# Shaping an antibody against a HicB family antitoxin

The target is a HicB family antitoxin from a type II toxin-antitoxin system of an unclassified Boseongicola.

Target sequence, possibly a single domain: MPDSFGYPAEITLDEDGRHVVTIPDFGWGATDGATLAEALAEARDLLRELIAGAMREARSLPDPSAPSGQQVLVVPPVQIALKAAFYEAFAGQACRGAASLASSASLRAKCGPC

Starting antibody Fv: VH: DVQLQESGPSLVKPSQTLSLTCSVTGDFIHVSLWSWIRKFPGNRLEYMGYVLQKGRSNYNPSLKSRISITRDTSKNQYYLDLNSVTTEDTATYYCANYNAAYWGQGTLVTVSA VL: DIVLTQSPATLSVTPGNSVSLSCRASQSVDYGLHWYQQKSHESPRLLIKAANILESGIPSRFSGSGSGTDFTLSINSVETEDFGMYFCQQSLSTLRTFGGGTKLEIK

The two are predicted to dock like this:
């Protein structure tokens, strides 16, 4: 099944009528919008930046939680989702195998950068 | 990895303005919201407010008439100004991200004549 | 205002025993309840997010349960490093509130 890299977002209406958005699975990151539609667009861009940043730092992406309560599933732009799928497939496969069995500098180099 | 550091005076006189700076370093700082939280003597925590990346702020209603939280994105700094302080404002002041997963080390501010 | 009431105010425990700390909200916060630990001269540390999700790097002896108005932080087999203050926090609103805290101390 294709991985869309969707994450549940928490959207809270503040006192001034703006929609504040967080993506709890990443533990940080927030944005807002004046309307729900704007807030959802900002949430997609926020998620793109969170995913891109994690890949730049060679970090694992958090496992997506199932949406609960009034959380809304946010799916990143398809281009970053495809890069993330490639990142997870190669980084997970090569790094786990290389770390447990091999000490070759070339295998470690292939696991490091994205 | 994100690091936060509060700076500012440790002693402020009643009726003056308490001004603190939070300096932030690390990855992903441009996509976060930043907040101020204080801890009073006796271990009571109070969420003071936050500032969005685009500069809009929201404040605890009990402080709204005398608080300002702002930022300078070019310096990765955000600021707390609390006007007309009294001895009841004596507390340890923390900056933190909105989700409060990252906290500064805190700075004790004493308000006394 | 959403008021969070923590009990007990102080809990004395011998290391190795298990404890439970209570947080009651004045109105439903759904799963928007978080737990923090603060040791002397340290900043608060997030333990549990969204009522029952363990924060990365936190020992598995910590767990959270509950929803709505009644929440519990459980520590299975307390270790000496666990003594300190514990706070709950609600995030139903963007302007969050904290409970009054529970002090966990050595018996």
């Amino acid at each position: 099944m294709p991985d869309s890299f969707g994450y549940p977002a928490e959207i809270t209406l503040d006192e001034d009528g703006r929609h504040v958005v967080t993506i709890p699975d990443f533990g940080w990151g927030a944005t807002d919008g004046a309307t729900l539609a704007e807030a959802l667009a900002e949430a997609r861009d926020l998620l793109r930046e969170l995913i891109a940043g994690a890949m730049r730092e060679a970090r694992s992406l958090p496992d997506p939680s199932a949406p609960s309560g009034q959380q809304v599933l946010v799916v990143p732009p398809v281009q970053i989702a495809l890069k993330a799928a490639f990142y997870e497939a190669f980084a997970g496969q090569a790094c786990r195998g290389a770390a447990s069995l091999a000490s070759s500098a070339s295998l470690r180099a292939k696991c490091g950068p994205c | 990895d994100v690091q936060l550091q509060e700076s500012g005076p440790s002693l402020v006189k009643p009726s003056q303005t308490l001004s603190l700076t939070c300096s932030v370093t690390g990855d992903f700082i441009h996509v976060s919201l930043w907040s101020w939280i204080r801890k009073f003597p006796g271990n009571r925590l109070e969420y003071m407010g936050y500032v969005l990346q685009k500069g809009r702020s929201n404040y605890n209603p009990s402080l709204k008439s005398r608080i300002s939280i702002t930022r300078d994105t070019s310096k990765n700094q955000y600021y707390l100004d609390l006007n007309s302080v009294t001895t009841e404002d004596t507390a340890t002041y923390y900056c933190a991200n909105y989700n409060a997963a990252y906290w500064g080390q805190g700075t004790l501010v004493t308000v006394s004549a | 205002d959403i008021v969070l009431t923590q009990s007990p105010a102080t809990l004395s425990v011998t290391p190795g025993n298990s404890v439970s700390l209570s947080c009651r909200a004045s109105q439903s916060v759904d799963y928007g309840l978080h737990w923090y630990q603060q040791k002397s001269h340290e900043s608060p540390r997030l333990l549990i997010k969204a009522a029952n999700i363990l924060e990365s790097g936190i020992p598995s002896r910590f767990s959270g349960s509950g929803s709505g108005t009644d929440f519990t932080l459980s520590i299975n087999s307390v270790e000496t490093e666990d003594f300190g203050m514990y706070f709950c926090q609600q995030s139903l609103s963007t302007l969050r509130t904290f409970g009054g805290g529970t002090k966990l101390e050595i018996k």

The site spans strands bearing T12, V20, T22, T31 and D32, a loop from G27 to A30, and a helix bearing L46 and E49. Target residues have no prefix, while H: and L: mark the antibody's heavy and light chains, each numbered sequentially. Every structure and binding change here is computed rather than measured.

## H:S32D

This mutant, set against the starting design, is predicted to be a much stronger binder. In CDR-H1, serine only packs against W28. Aspartate keeps that contact and hydrogen bonds to the G29 backbone, while H:Q53 gains bonds to A30 and D32. A short hydrogen-bond acceptor seems well suited to this loop. The mutant becomes the current lead.

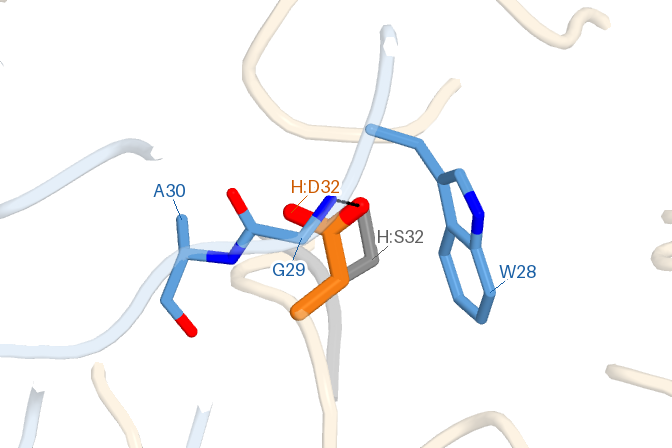
H:S32D beside W28, G29 and A30, with the old side chain gray, the new one orange and target residues blue. Here and below, any dashes link polar atoms that lie close in one sampled model; the discussion ignores those that don't recur across predictions.

## H:F28Y/H:S57T/H:N58S

With these substitutions, engagement will likely be greatly impaired. H:Y28 only grazes W28, where phenylalanine packed, and H:V31 loses W28 too. In CDR-H2, H:T57 stays peripheral and H:S58 gains a hydrogen bond to E15. Looser packing around W28 may contribute, but no substitution is isolated. The lead stands.

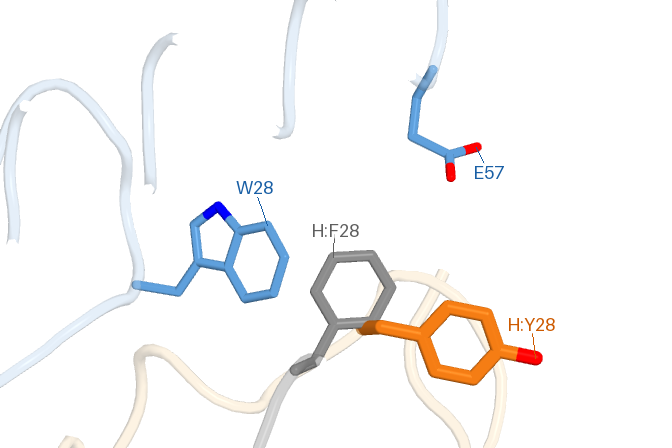
H:F28Y near W28 and E57.

## H:D32Y

When H:D32Y is applied, binding should weaken sharply. No reliable pose emerges, so the new contacts are unknown. Plausibly, the bulky ring cannot fit where aspartate meets the G29 backbone. Aspartate stays.

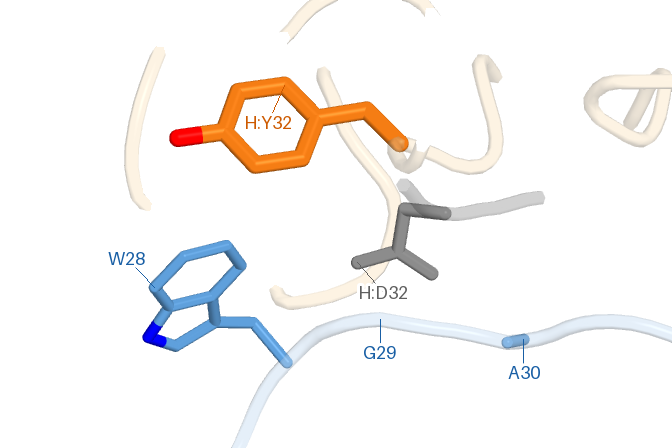
H:D32Y beside W28, G29 and A30.

## H:N58D/H:Y98R/H:A101R

This mutant is predicted to bind far more weakly than the current lead, and its placement is uncertain. Previously, H:N58 skimmed D14 and E15, while in CDR-H3, H:Y98 covered V20, T22 and A30 and H:A101 brushed G27. Two long, charged arginines may suit that uncharged patch poorly. All three substitutions are dropped.

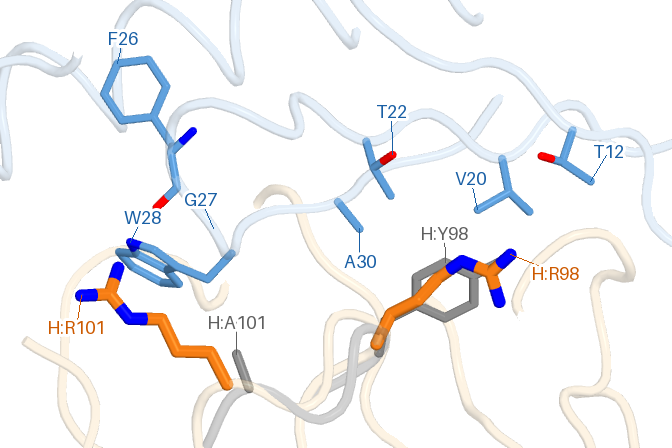
H:Y98R/H:A101R laid onto the earlier design's pose, near V20, T22, G27 and A30.

## H:D32N/H:Y102A/L:T94Y

If the binder takes on this set, engagement will likely suffer badly. H:N32 retains the G29 bond but stops packing on W28, and H:A102 gives up tyrosine's W28 contact. In CDR-L3, L:Y94 shifts away from T12 and V20 and bonds to E15. Uncovering W28 is a plausible cost, and the set is discarded.

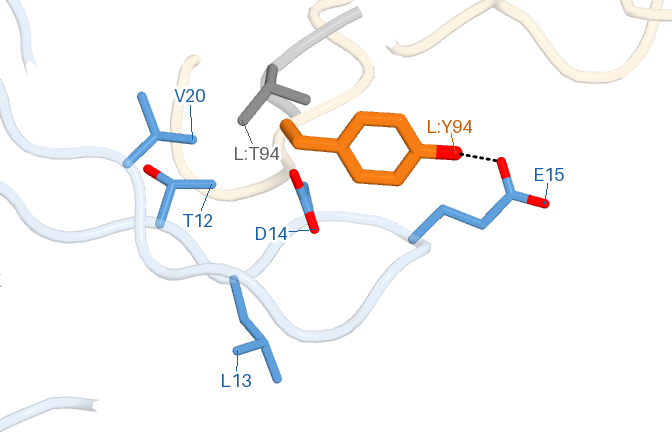
L:T94Y among T12, L13, D14, E15 and V20.

## H:N58Y

With H:N58Y, binding should weaken greatly. Tyrosine packs against E15, which asparagine only skimmed, and H:K54 and H:K64 gain salt bridges to E42 and D16. These gains do not explain the result, and asparagine stays.

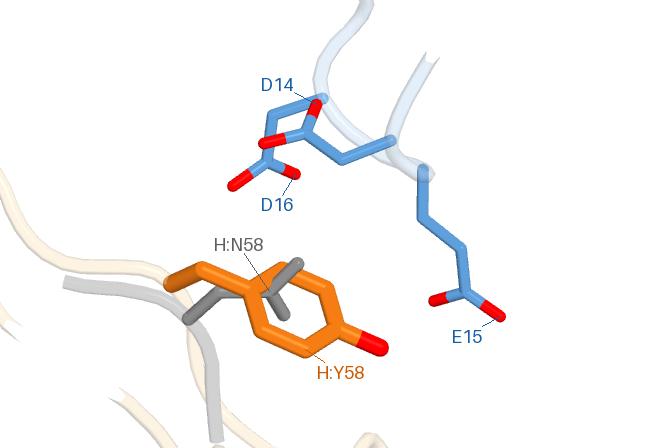
H:N58Y near D14, E15 and D16.

## H:F28T/H:A101P/H:Y102R

Against the current lead, this mutant is a weaker binder in the prediction. H:T28 and H:R102 replace two rings that packed on W28, and neither keeps that packing. H:P101, like alanine, merely brushes G27. Again the tryptophan loses cover, which may be the cost. The lead is unchanged.

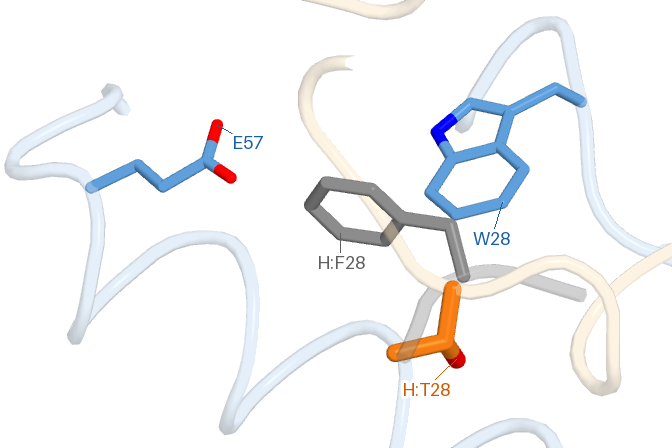
H:F28T near W28 and E57.

## H:V31I/H:R56K/H:N58S

These substitutions will likely impair engagement. Isoleucine keeps valine's contacts and adds L46 and L50. H:K56 no longer sits against the like-charged R18, and H:S58 remains marginal. These changes look benign, so the contacts leave the decline unexplained. None is kept.

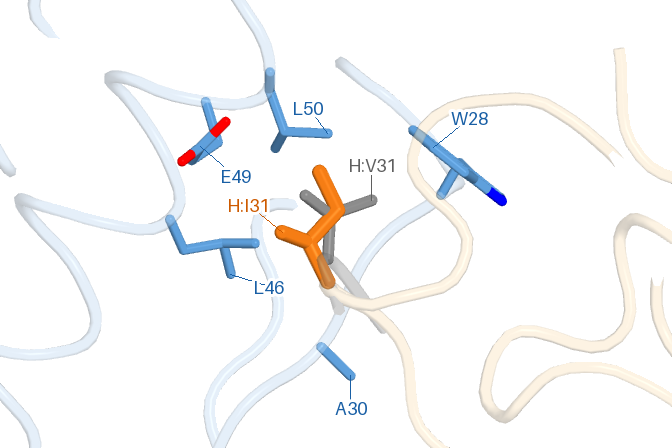
H:V31I among W28, A30, L46, E49 and L50.

## H:F28S/H:V31L

When this pair is applied, binding should strengthen. Leucine preserves the backbone bond to A30 and the packing on W28 and E49, and also reaches the hydrophobic L46. Serine surrenders phenylalanine's hold on W28, but H:D27 now packs there, so a ring at H:28 appears dispensable. Credit belongs to the pair, which joins the current lead.

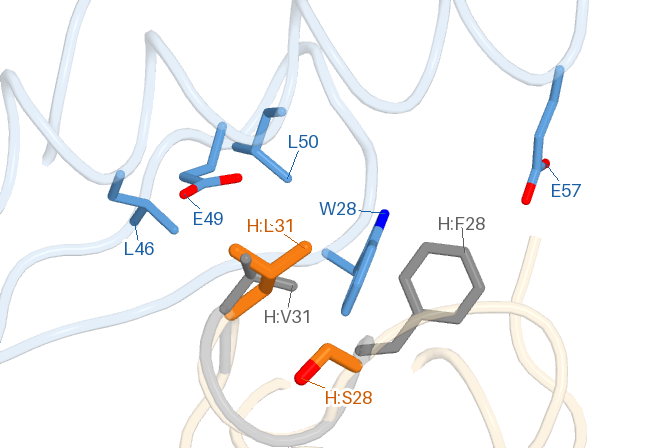
H:F28S/H:V31L near W28, L46, E49, L50 and E57.

## H:L33F

This mutant is predicted to bind about as well as the current lead. Phenylalanine extends leucine's CDR-H1 contacts from V20 and A30 to T31 and D32. However, H:Q53 loses its bond to D32 and H:Y98 leaves A30, perhaps cancelling the gain. The lead keeps leucine.

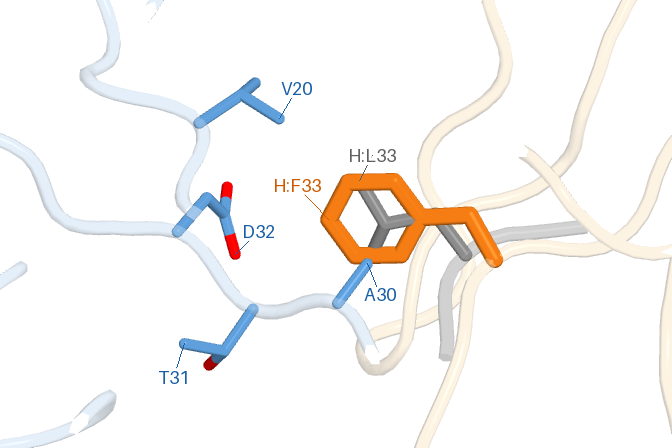
H:L33F against V20, A30, T31 and D32.

## H:L31R/H:N99R/L:K49P

With this trio, engagement will likely be severely impaired. H:R31 forms a salt bridge with E49, but abandons L46 and approaches the target's positive R56. H:R99 moves from grazing T22 to packing on P24, while the framework substitution L:K49P removes a faint P24 contact. Charge may be misplaced at H:31, though either proline or the second arginine could also matter. The lead stands.

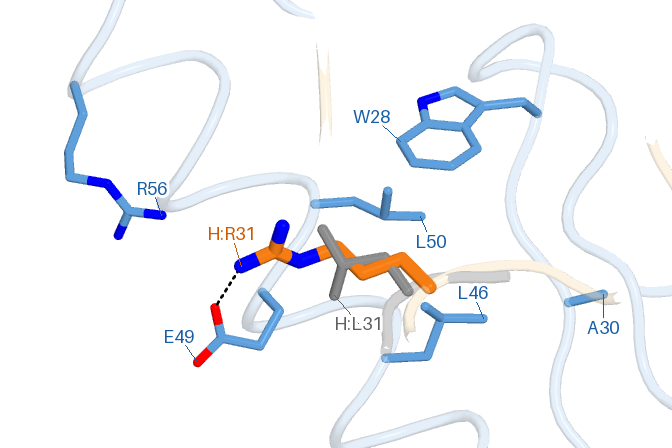
H:L31R near W28, A30, L46, E49 and the target's R56.

## H:H30R/H:L33F/H:N99Q

When these are applied, binding should strengthen. H:R30 turns histidine's glancing contact with E49 into a salt bridge, leaving H:L31 in place. Glutamine, longer than asparagine, packs on T22 and G27 and bonds to the G29 backbone. H:N97 also gains a bond to the G27 backbone. H:F33 again spreads across T31 and D32, but made little difference alone, suggesting that its partners supply or enable the gain. All three enter the current lead.

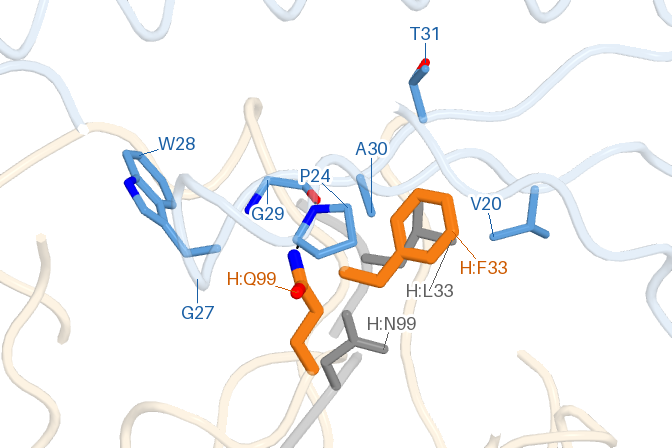
H:L33F/H:N99Q around V20 and the stretch from G27 to T31.

## H:L52N/L:D30S/L:G32K

Set against the current lead, this mutant is predicted to be a stronger binder. In CDR-H2, asparagine hydrogen bonds to D32, which leucine only grazed. In CDR-L1, lysine reaches from a previously unengaged position to bond with T12 and the I11 backbone. Neither residue at L:30 makes steady contact, though removing a negative charge may suit this acidic site. The three are carried forward together.

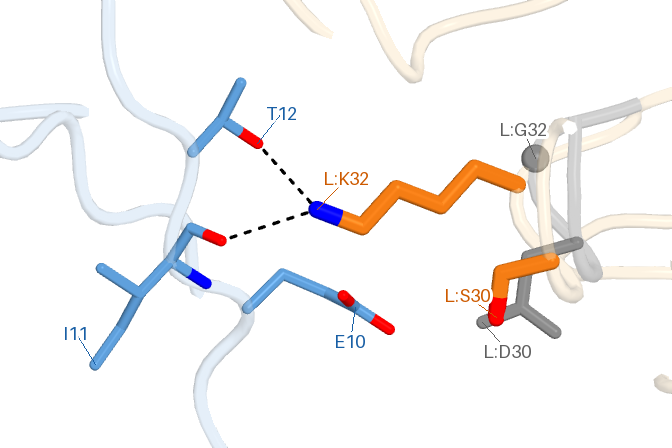
L:D30S/L:G32K near E10, I11 and T12.

## H:N58S/H:Y98F/L:L95I

If the binder takes these on, engagement will likely be preserved. H:F98 packs on V20 and T22 as tyrosine did, suggesting the hydroxyl is unnecessary. H:S58 loses a faint D14 contact, L:I95 still just brushes E15, and H:Q99 loses its G29 bond without evident cost. The lead is retained.

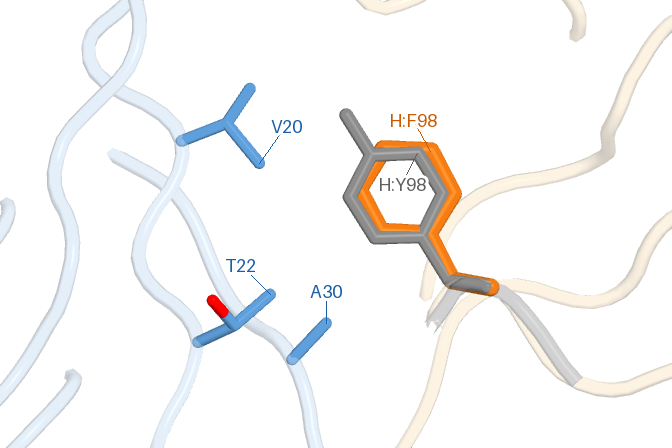
H:Y98F beside V20, T22 and A30.

## H:Y50N/H:N97L

With this pair, binding should weaken markedly. H:N50 loses only a glancing D14 contact. H:L97 packs on W28 but cannot make asparagine's bond to the G27 backbone, and H:Q99, H:A101 and H:Y102 all lose packing on the loop. That bond may position CDR-H3, although removing the H:Y50 ring could also unsettle the antibody. Both are dropped.

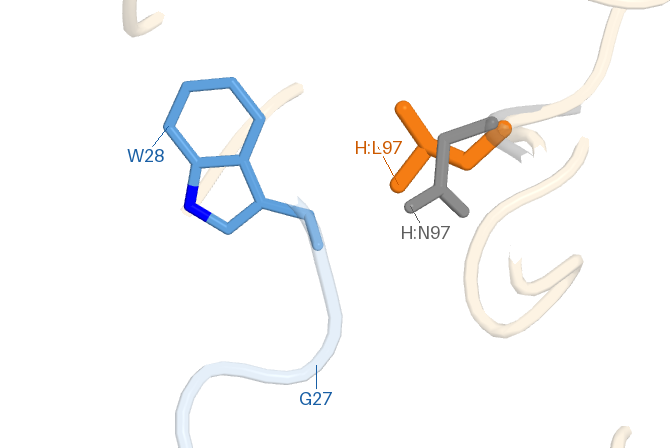
H:N97L beside G27 and W28.

## H:Q53T/L:L95I

This mutant is predicted to be roughly equivalent to the current lead. The shorter threonine forfeits glutamine's hydrogen bonds to T31 and D32, and L:I95 drifts from E15. Those bonds therefore seem expendable. The lead is unchanged.

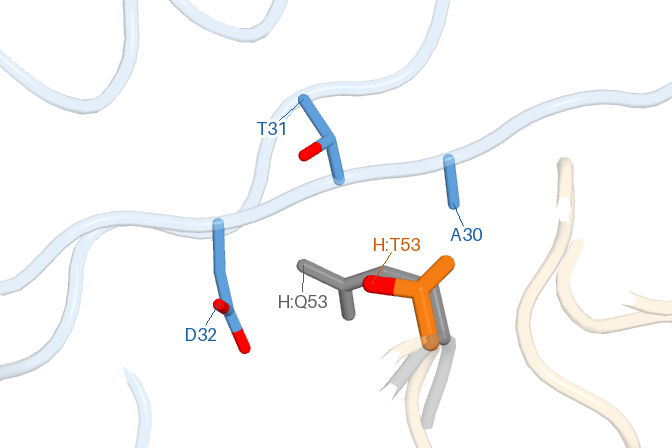
H:Q53T near A30, T31 and D32.

## H:Q53H/H:R56F

With these substitutions, engagement will likely stay about the same. Histidine keeps the T31 bond, but the D32 bonds from both H:53 and H:N52 disappear. H:F56 removes a like-charge approach to R18 and makes no steady contact. The effects may be small or offsetting, and neither substitution is adopted.

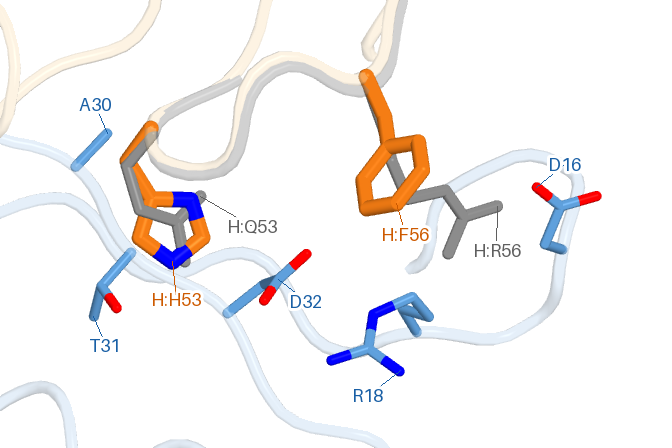
H:Q53H/H:R56F near D16, R18, A30, T31 and D32.

## What this target wants

The best design carries H:F28S/H:H30R/H:V31L/H:S32D/H:L33F/H:L52N/H:N99Q/L:D30S/L:G32K. It is predicted to bind far better than the starting design, with a confidently modelled interface.

Final sequence: VH: DVQLQESGPSLVKPSQTLSLTCSVTGDSIRLDFWSWIRKFPGNRLEYMGYVNQKGRSNYNPSLKSRISITRDTSKNQYYLDLNSVTTEDTATYYCANYQAAYWGQGTLVTVSA VL: DIVLTQSPATLSVTPGNSVSLSCRASQSVSYKLHWYQQKSHESPRLLIKAANILESGIPSRFSGSGSGTDFTLSINSVETEDFGMYFCQQSLSTLRTFGGGTKLEIK

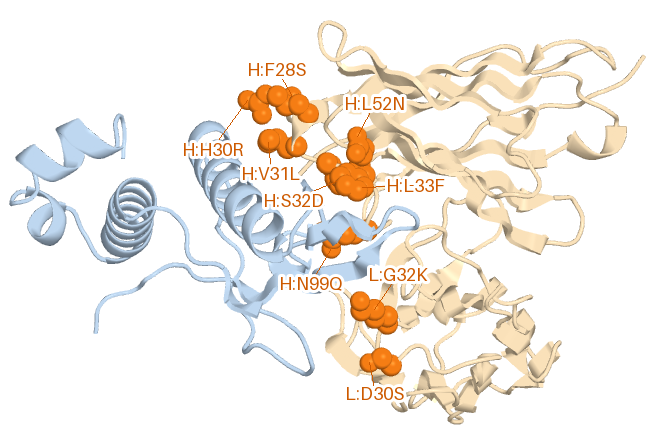
The whole final complex, with the target pale blue, the binder pale orange and side chains that differ from the start as orange spheres.

The predictions favor a close fit around the G27–A30 loop. Aspartate at H:32 has the clearest support, since it is tested alone. Polar amides at H:97 and H:99 meet the same backbone, while H:L31 and H:Y102 pack against W28.

Around that core, the favored arrangement has leucine at H:31 reaching L46, arginine at H:30 pairing with E49, an aromatic ring at H:98 over V20 and T22, and leucine or phenylalanine at H:33. Lysine at L:32 and asparagine at H:52 add polar contacts along the strands. These preferences come mostly from combined substitutions and are less certain. H:53 tolerates several polar side chains.

The predictions argue against tyrosine at H:32 or H:58 and, more tentatively, against arginine at H:31 or H:98, leucine at H:97, and removing the H:Y102 ring. Extra contacts near E15 are no reason on their own to expect tighter binding.